# An antibody against an arginine-bearing patch of a glutaredoxin domain

Arginine poses a double problem for a binder: its tip is charged and usually well hydrated, while its stem is hydrocarbon. This site on a glutaredoxin domain-containing protein from Parapedobacter presented neighboring arginines at the end of a helix, among acidic side chains, exposed backbone and nonpolar rings. An antibody Fv had to accommodate that whole mixture.

Target sequence: MTRIIKFEKNDCAPCNQVSEFLDRRGISYEKVNPFDKPELAIQYKVRTVPTVIVLNQDQETQRIIGFKPEELSALTM

Starting antibody sequences: VH: QVQLQESGPGLVKPSQTLSLTCSFSGFSVGSDSFAGGWIRQPSGKGLEWLAHIQGRGPDFYNPSLKSRLTISKDTSKNQVSLKITSVTAADTAVYFCAHLARGQAYFDYWGQGTLVTVSS VL: DIQMTQSTSSLSASVGDRVTITCRASQSISKELNWYQQKPGKAVKLLIYYASSLQSGVPSRFSGSGSGTDYTLTISSLQQEDFATYFCQQDLYSPLTFGQGTKLEIK

Predicted complex (target, then binder):
């Protein structure tokens, strides 16, 4: 089972770009703000936003830091 | 095979609401993976994206027209509909419905288009 | 909005010719570029997606290339059925936007 977690914050233009890319394509993901859930940011060692973590069978298989269209396009497969 | 057929009024008077319907076959508009939308082409001009609706997730509208557009779906009739309020002569165009490829933002199947003329 | 420019509005060629149609985006679209074929009275047909991927059922004489802002559609050996108008379209940014089209006329 593929699970996608997007770390984000308010007033973050590249975070909005990632969300728009995913939303317009109907790709499901969980939104996490590191200030609201710092335990998740620590668990996944997330230091910047936006960061997209892809989990397959609870194992991290991909990490996308920033708005990177070519890497994000891989999620459309 | 996915097939699409537009249905529209042909002629609409200025200030009225234009209503268009797209009938889908070969795919359920109620499916979570469904996405369908509308593109128009004024005579002798290019293509303009209007809106698309998804089985899961938000609807998307062209910002230049958003205040006048409403996209919806009817799962029992397997149809997608578009309304454009307060039409003018600038809304005269061929209107196409189209299916968006799963997980994508490009249009893999289109209808043949229906001409709508806005005239007194 | 991302403006898509097809610098050539009309192009004449003969059957058997190699034809190249160009498309420029007003800013980088990272290969999120699609090509469509439009013939009068027929449904628009998707040819190429993601700059270079050939849609199923499209003849192999069609190919796409490009990156950043500059993209091309190539027909390696023009056939009589290829007389049509060709549009590019970007899908990286909202609103989704199309080029104005290139009409291919066969001599």
């Amino acid at each position: 089972m593929t699970r996608i977690i997007k770390f984000e914050k308010n007033d973050c233009a590249p975070c909005n770009q990632v969300s728009e890319f995913l939303d317009r394509r109907g790709i499901s993901y969980e939104k996490v703000n590191p200030f609201d859930k710092p335990e998740l940011a620590i668990q996944y060692k997330v230091r910047t936003v936006p960061t997209v973590i892809v989990l397959n069978q609870d194992q991290e298989t991909q990490r996308i830091i920033g708005f990177k269209p070519e890497e994000l396009s891989a999620l459309t497969m | 095979q996915v097939q699409l057929q537009e249905s529209g009024p042909g002629l609409v008077k200025p200030s009225q609401t234009l209503s268009l319907t797209c009938s889908f076959s070969g795919f359920s508009v109620g499916s979570d993976s469904f996405a369908g939308g509308w593109i128009r082409q004024p005579s002798g001009k290019g293509l303009e994206w209007l809106a698309h609706i998804q089985g899961r997730g938000p609807d998307f509208y062209n910002p230049s027209l958003k205040s006048r557009l409403t996209i919806s779906k009817d799962t029992s009739k397997n149809q997608v509909s578009l309304k454009i309020t307060s039409v003018t002569a600038a809304d005269t165009a061929v209107y196409f419905c189209a299916h968006l490829a799963r997980g994508q933002a490009y249009f893999d199947y289109w209808g043949q288009g229906t001409l709508v003329t806005v005239s007194s | 909005d991302i403006q898509m420019t097809q610098s050539t509005s009309s192009l004449s060629a003969s059957v058997g010719d190699r034809v190249t149609i160009t498309c420029r985006a007003s800013q980088s679209i990272s290969k999120e570029l699609n090509w469509y074929q439009q013939k009068p009275g027929k449904a628009v047909k998707l040819l190429i997606y993601y700059a270079s991927s050939l849609q199923s059922g499209v003849p192999s004489r069609f190919s796409g290339s490009g990156s950043g802002t500059d993209y091309t559609l190539t027909i390696s050996s023009l056939q009589q059925e290829d007389f049509a108008t060709y549009f590019c379209q970007q899908d990286l940014y909202s609103p989704l936007t199309f080029g104005q089209g290139t009409k291919l006329e066969i001599k």

Numbering is sequential along each chain and follows no antibody convention. All structures were modeled, and every verdict on binding was a prediction drawn from those models, not a measurement. Each variant was compared with the parent sequence, meaning the best design up to that point.

## The heavy-chain loops around target D23, R24 and R25

Heavy-chain A105L enlarged a CDR-H3 alanine that rested against target R25. The edit was predicted to boost binding and was carried forward. Leucine reached both R24 and R25, although R24 lost its packing with heavy-chain H52 and light-chain L96 and its hydrogen bond to the light-chain D91 backbone. Better coverage of the arginine stems probably outweighed those losses.

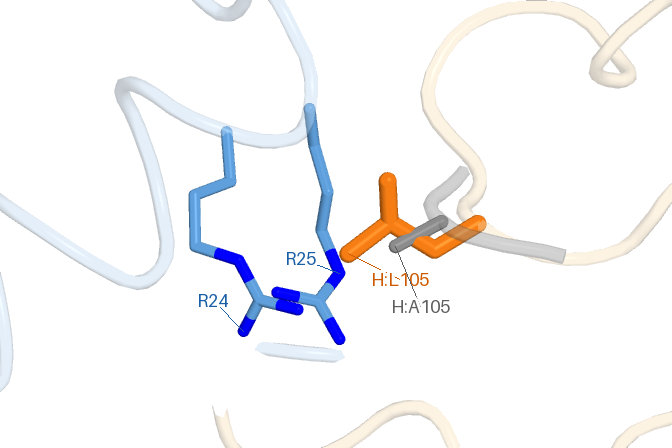
Heavy-chain A105L is shown with target R24 and R25, with the old side chain in gray, the new one in orange and target residues in blue. In every panel, a dashed line is a polar contact in that particular model; the description keeps to bonds found in a majority of the models.

Heavy-chain P58R replaced a CDR-H2 proline that had no consistent target contact in the parent sequence. Predicted affinity was higher, and this variant became the parent sequence. The arginine found no consistent partner either, while heavy-chain Q54 moved a hydrogen bond from the backbone of target G26 to that of R24. These contacts did not clearly explain the gain.

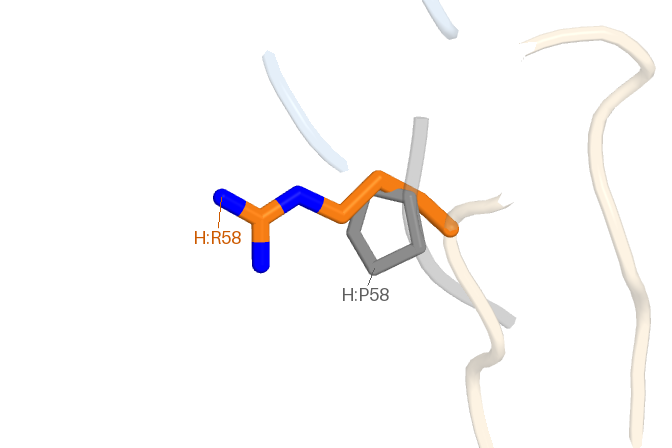
Heavy-chain P58R is shown with no target residue near enough to be drawn.

Heavy-chain L105E put a carboxylate where leucine lay against target R24 and R25. Predicted binding was much weaker. Glutamate formed salt bridges with both arginines and still packed against R24, but heavy-chain H52 lost its hydrogen bond to the R24 backbone. The ion pairs may not have repaid the cost of stripping water from the carboxylate.

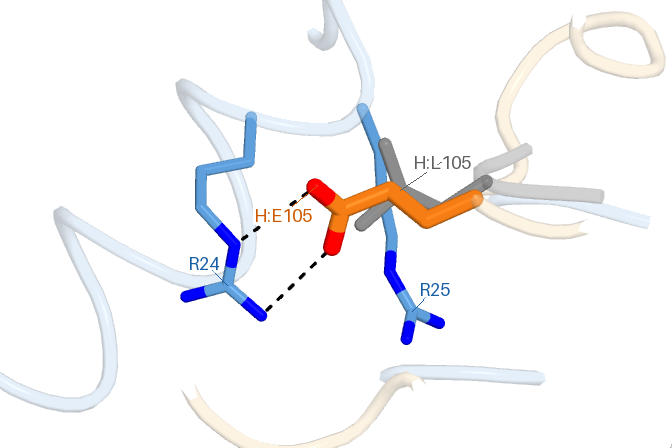
Heavy-chain L105E is shown beside target R24 and R25.

Heavy-chain L105H exchanged the same leucine, with its cover of target R24 and R25, for a polar ring. This was predicted to diminish binding greatly. The model gave no reliable placement of the antibody, so a poor fit of the rigid ring could only be conjectured.

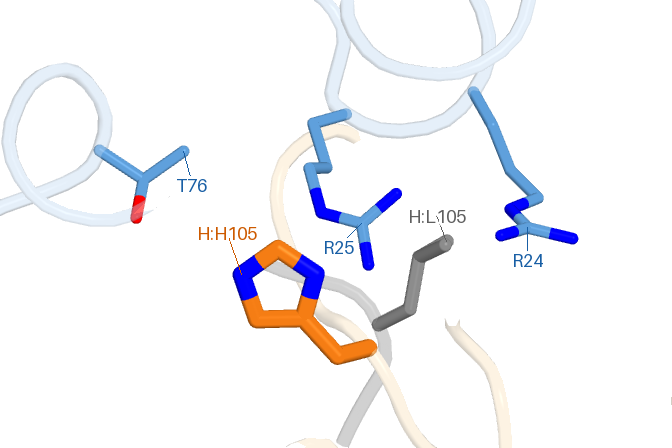
Heavy-chain L105H is shown with target R24, R25 and T76.

## The CDR-L3 and CDR-H3 flanks of target R24

Light-chain Y93R altered a CDR-L3 tyrosine that only grazed target R24 and F67. Predicted affinity was far lower, and the binding geometry was uncertain. Added positive charge near R24 may have been unfavorable, but the tyrosine's sparse contacts did not explain so large a loss.

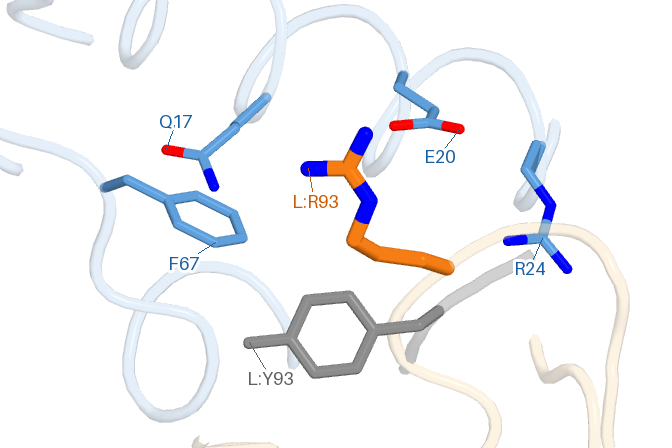
Light-chain Y93R is shown with target Q17, E20, R24 and F67.

Heavy-chain L105I replaced the leucine lying on target R24 and R25 with its isomer. Predicted binding was weaker, so leucine stayed. Isoleucine touched the same arginines, which suggested a subtler difference of shape: it branches closer to the backbone and may have fitted their stems less comfortably.

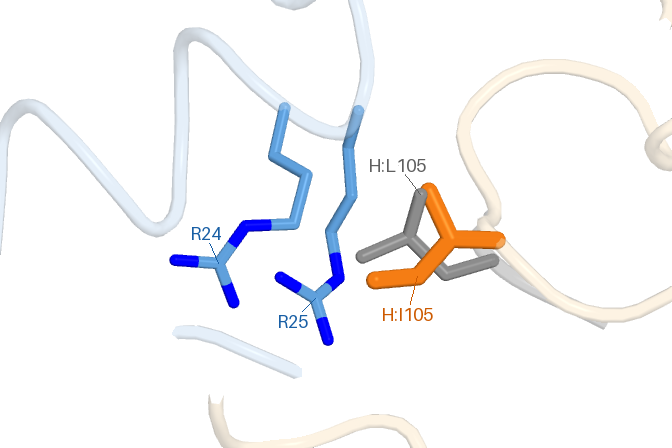
Heavy-chain L105I is shown next to target R24 and R25.

## CDR-H2 against the end of the helix

Heavy-chain F60D substituted a small acid for the CDR-H2 ring that leaned on target D23 and R24. The edit was predicted to diminish binding. Aspartate scarcely reached R24, and hydrogen bonds from heavy-chain H52 and Q54 to the target backbone were lost. Heavy-chain R58 gained a salt bridge with target E20 but also approached the like charge of R24. Removing the ring probably left the loop less well supported.

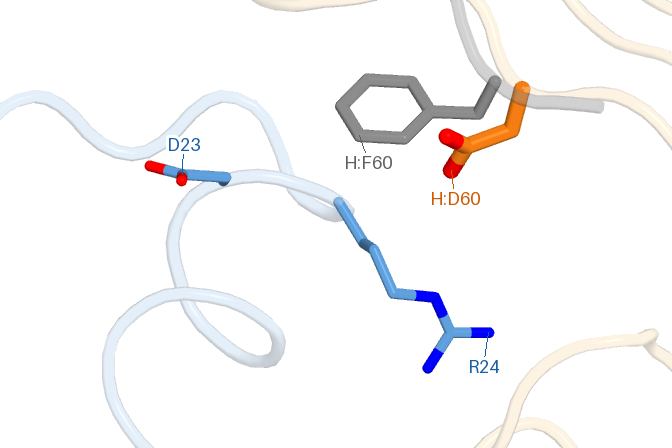
Heavy-chain F60D is shown with target D23 and R24.

Heavy-chain F60R put a long, positive side chain in place of that ring on target D23 and R24. Predicted affinity was much lower. Arginine kept the packing and formed salt bridges with target E20 and D23, yet heavy-chain Q54 lost its bond to the D23 backbone. A flexible, charged group seemed a poor substitute for a flat, nonpolar one, even with opposite charges within reach.

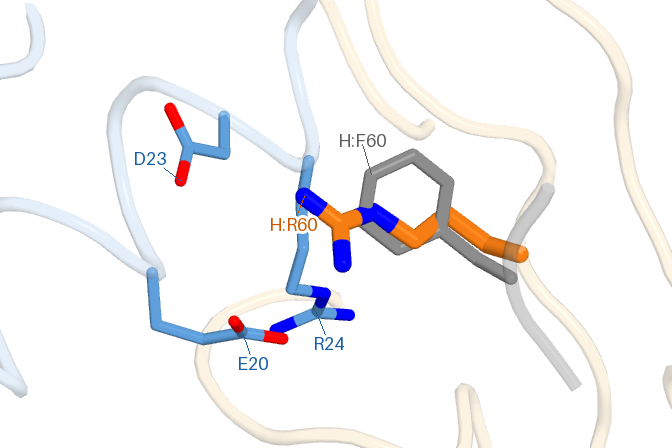
Heavy-chain F60R is shown among target E20, D23 and R24.

## The light-chain face near target F21 and R25

Light-chain E32R reversed the charge of a CDR-L1 glutamate that formed a salt bridge with target R25 and a hydrogen bond with S73. Predicted binding was far weaker. The new arginine packed against S73 and bonded to its backbone, but lay close to R25. The antibody shifted, and heavy-chain H52 and Q54 lost their bonds to the target backbone. Local repulsion had plausibly disturbed the other side of the interface.

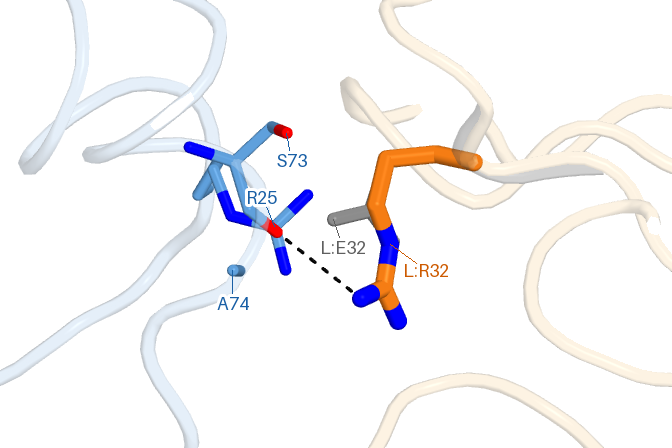
Light-chain E32R is shown with target R25, S73 and A74, with the old binder overlaid on the new pose.

Light-chain Y93L placed an aliphatic side chain where tyrosine brushed target R24 and F67. It was predicted to diminish binding sharply, and no dependable arrangement of the complex emerged. Since both charged and nonpolar replacements fared badly, tyrosine may have helped shape CDR-L3, a role its target contacts would not reveal.

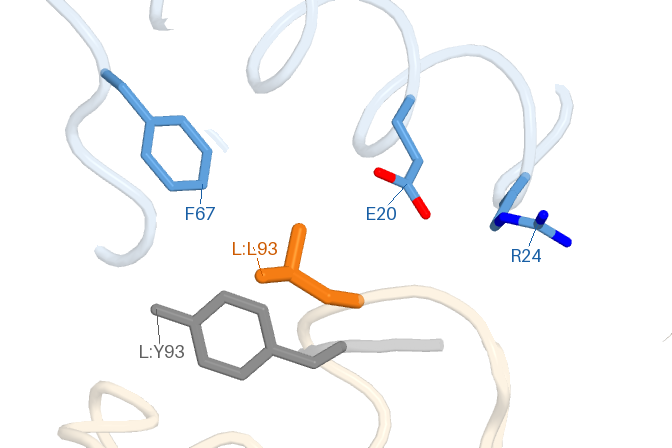
Light-chain Y93L is shown with target E20, R24 and F67.

Light-chain L92W enlarged a CDR-L3 leucine that sat against target F21 and P69 while its backbone hydrogen-bonded to R24. Predicted affinity was far lower. The antibody could not be placed with confidence, possibly because the bulky indole exceeded the space that leucine occupied.

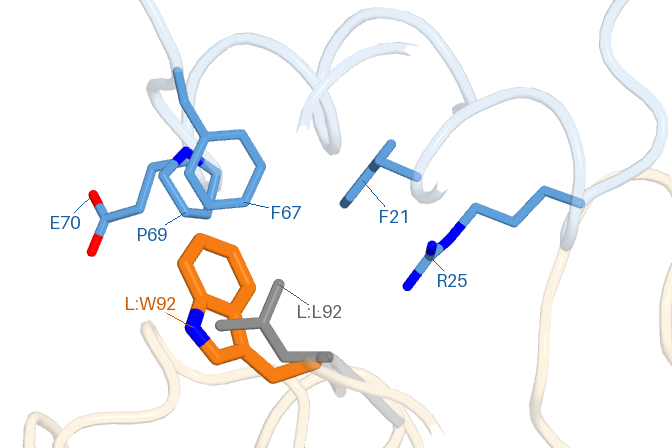
Light-chain L92W is overlaid on the parent sequence's pose, with target F21, R25, F67, P69 and E70.

## CDR-H2 at the target backbone and CDR-L1 near target S73

Heavy-chain Q54K changed a CDR-H2 glutamine that hydrogen-bonded to the backbone of target D23 and R24. Predicted binding was much weaker. Lysine made only glancing contact with D23, R24 and G26, and heavy-chain H52 lost its backbone partner, although heavy-chain R58 paired with target E20. An amide can both donate and accept hydrogen bonds, which likely suited this backbone better than lysine's longer, donor-only side chain.

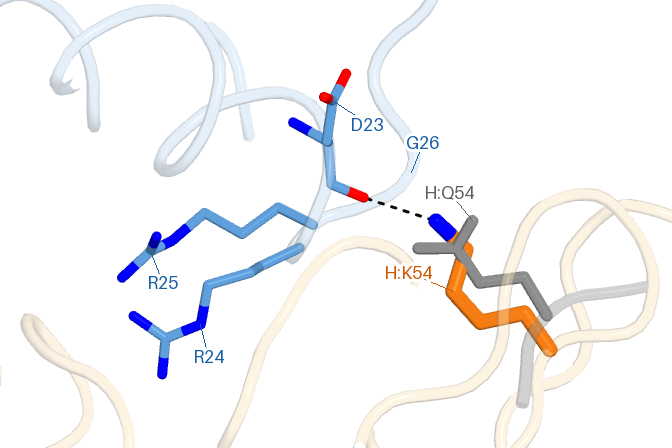
Heavy-chain Q54K is shown with target D23, R24, R25 and G26.

Light-chain E32F put an aromatic ring in place of the glutamate that paired with target R25 and hydrogen-bonded to S73. Predicted binding was stronger, and the edit joined the parent sequence. Phenylalanine settled against target F21, P69 and S73, while light-chain Y50 gained a hydrogen bond to S73. Burying this largely nonpolar patch was apparently worth more than the lost salt bridge, perhaps because light-chain D91 still paired with R25.

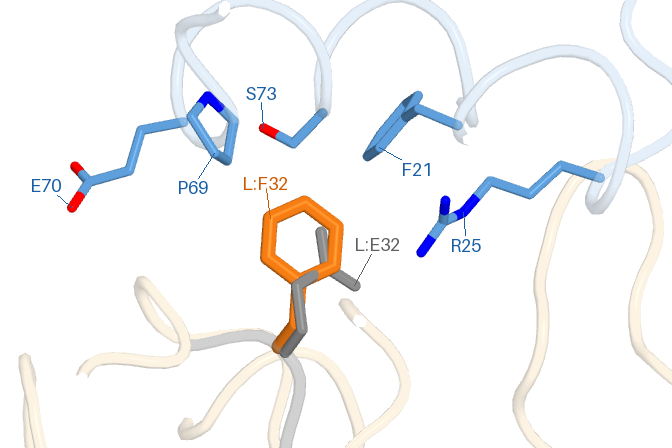
Light-chain E32F is shown with target F21, R25, P69, E70 and S73.

## The side chains surrounding target R24

Heavy-chain F60L kept a nonpolar residue where phenylalanine covered target D23 and R24. Predicted affinity was lower. Leucine packed only against R24, and heavy-chain H52 and Q54 lost their hydrogen bonds to the target backbone, though light-chain K31 gained a salt bridge with target E70. Every replacement tried here cost Q54 its bond to D23, suggesting that the ring's shape helped position CDR-H2.

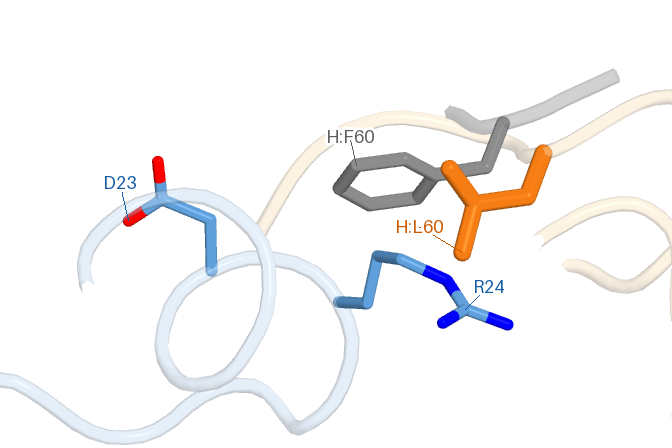
Heavy-chain F60L is shown beside target D23 and R24.

Light-chain L96K introduced a positive charge at a CDR-L3 leucine that made only faint contact with target R24. The edit was predicted to diminish binding and was not kept. Lysine's contact was similarly faint, but light-chain D91 lost its salt bridge with target R25, and heavy-chain R58 stopped packing against D23. The lysine may have competed with R25 for D91.

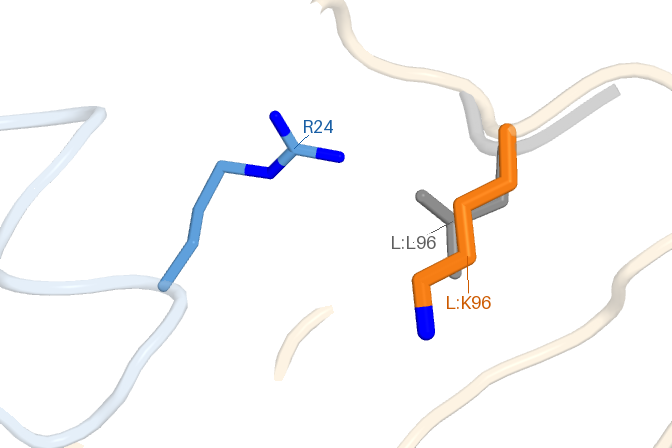
Light-chain L96K is shown with target R24.

## The interface as a whole

The best design combined heavy-chain A105L and P58R with light-chain E32F. Its interface was modeled with confidence, and its predicted binding was far stronger than that of the starting antibody.

Final antibody sequences: VH: QVQLQESGPGLVKPSQTLSLTCSFSGFSVGSDSFAGGWIRQPSGKGLEWLAHIQGRGRDFYNPSLKSRLTISKDTSKNQVSLKITSVTAADTAVYFCAHLARGQLYFDYWGQGTLVTVSS VL: DIQMTQSTSSLSASVGDRVTITCRASQSISKFLNWYQQKPGKAVKLLIYYASSLQSGVPSRFSGSGSGTDYTLTISSLQQEDFATYFCQQDLYSPLTFGQGTKLEIK

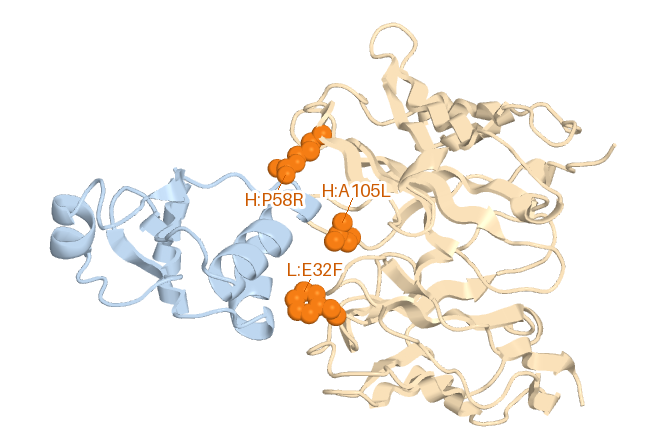
The whole final complex is shown with the target in pale blue, the antibody in pale orange and the side chains that differ from the start as orange spheres.

The predictions favored closely fitted nonpolar side chains: leucine at heavy-chain 105 over target R24 and R25, phenylalanine at heavy-chain 60 over D23 and R24, and light-chain F32 and L92 against F21 and P69. They also favored keeping tyrosine at light-chain 93, despite its slight contact with the target.

Among polar residues, the predictions favored glutamine at heavy-chain 54, which bonded to the target backbone alongside heavy-chain H52. They also preferred arginine to proline at heavy-chain 58, where it formed a salt bridge with target D23 in the final model. Light-chain D91 paired with target R25, and light-chain Y50 and heavy-chain Q104 hydrogen-bonded to target S73 and T76 respectively, though no variant tested those positions.

The models disfavored charged replacements at heavy-chain 54, 60 and 105, positive charge at light-chain 32, 93 and 96, and a bulky ring at light-chain 92. Even uncharged substitutes fell short at heavy-chain 60 and 105. Overall, predicted binding was best served by side chains that matched the target's shape and preserved the hydrogen bonds to its backbone, and a new salt bridge was no guarantee of improvement.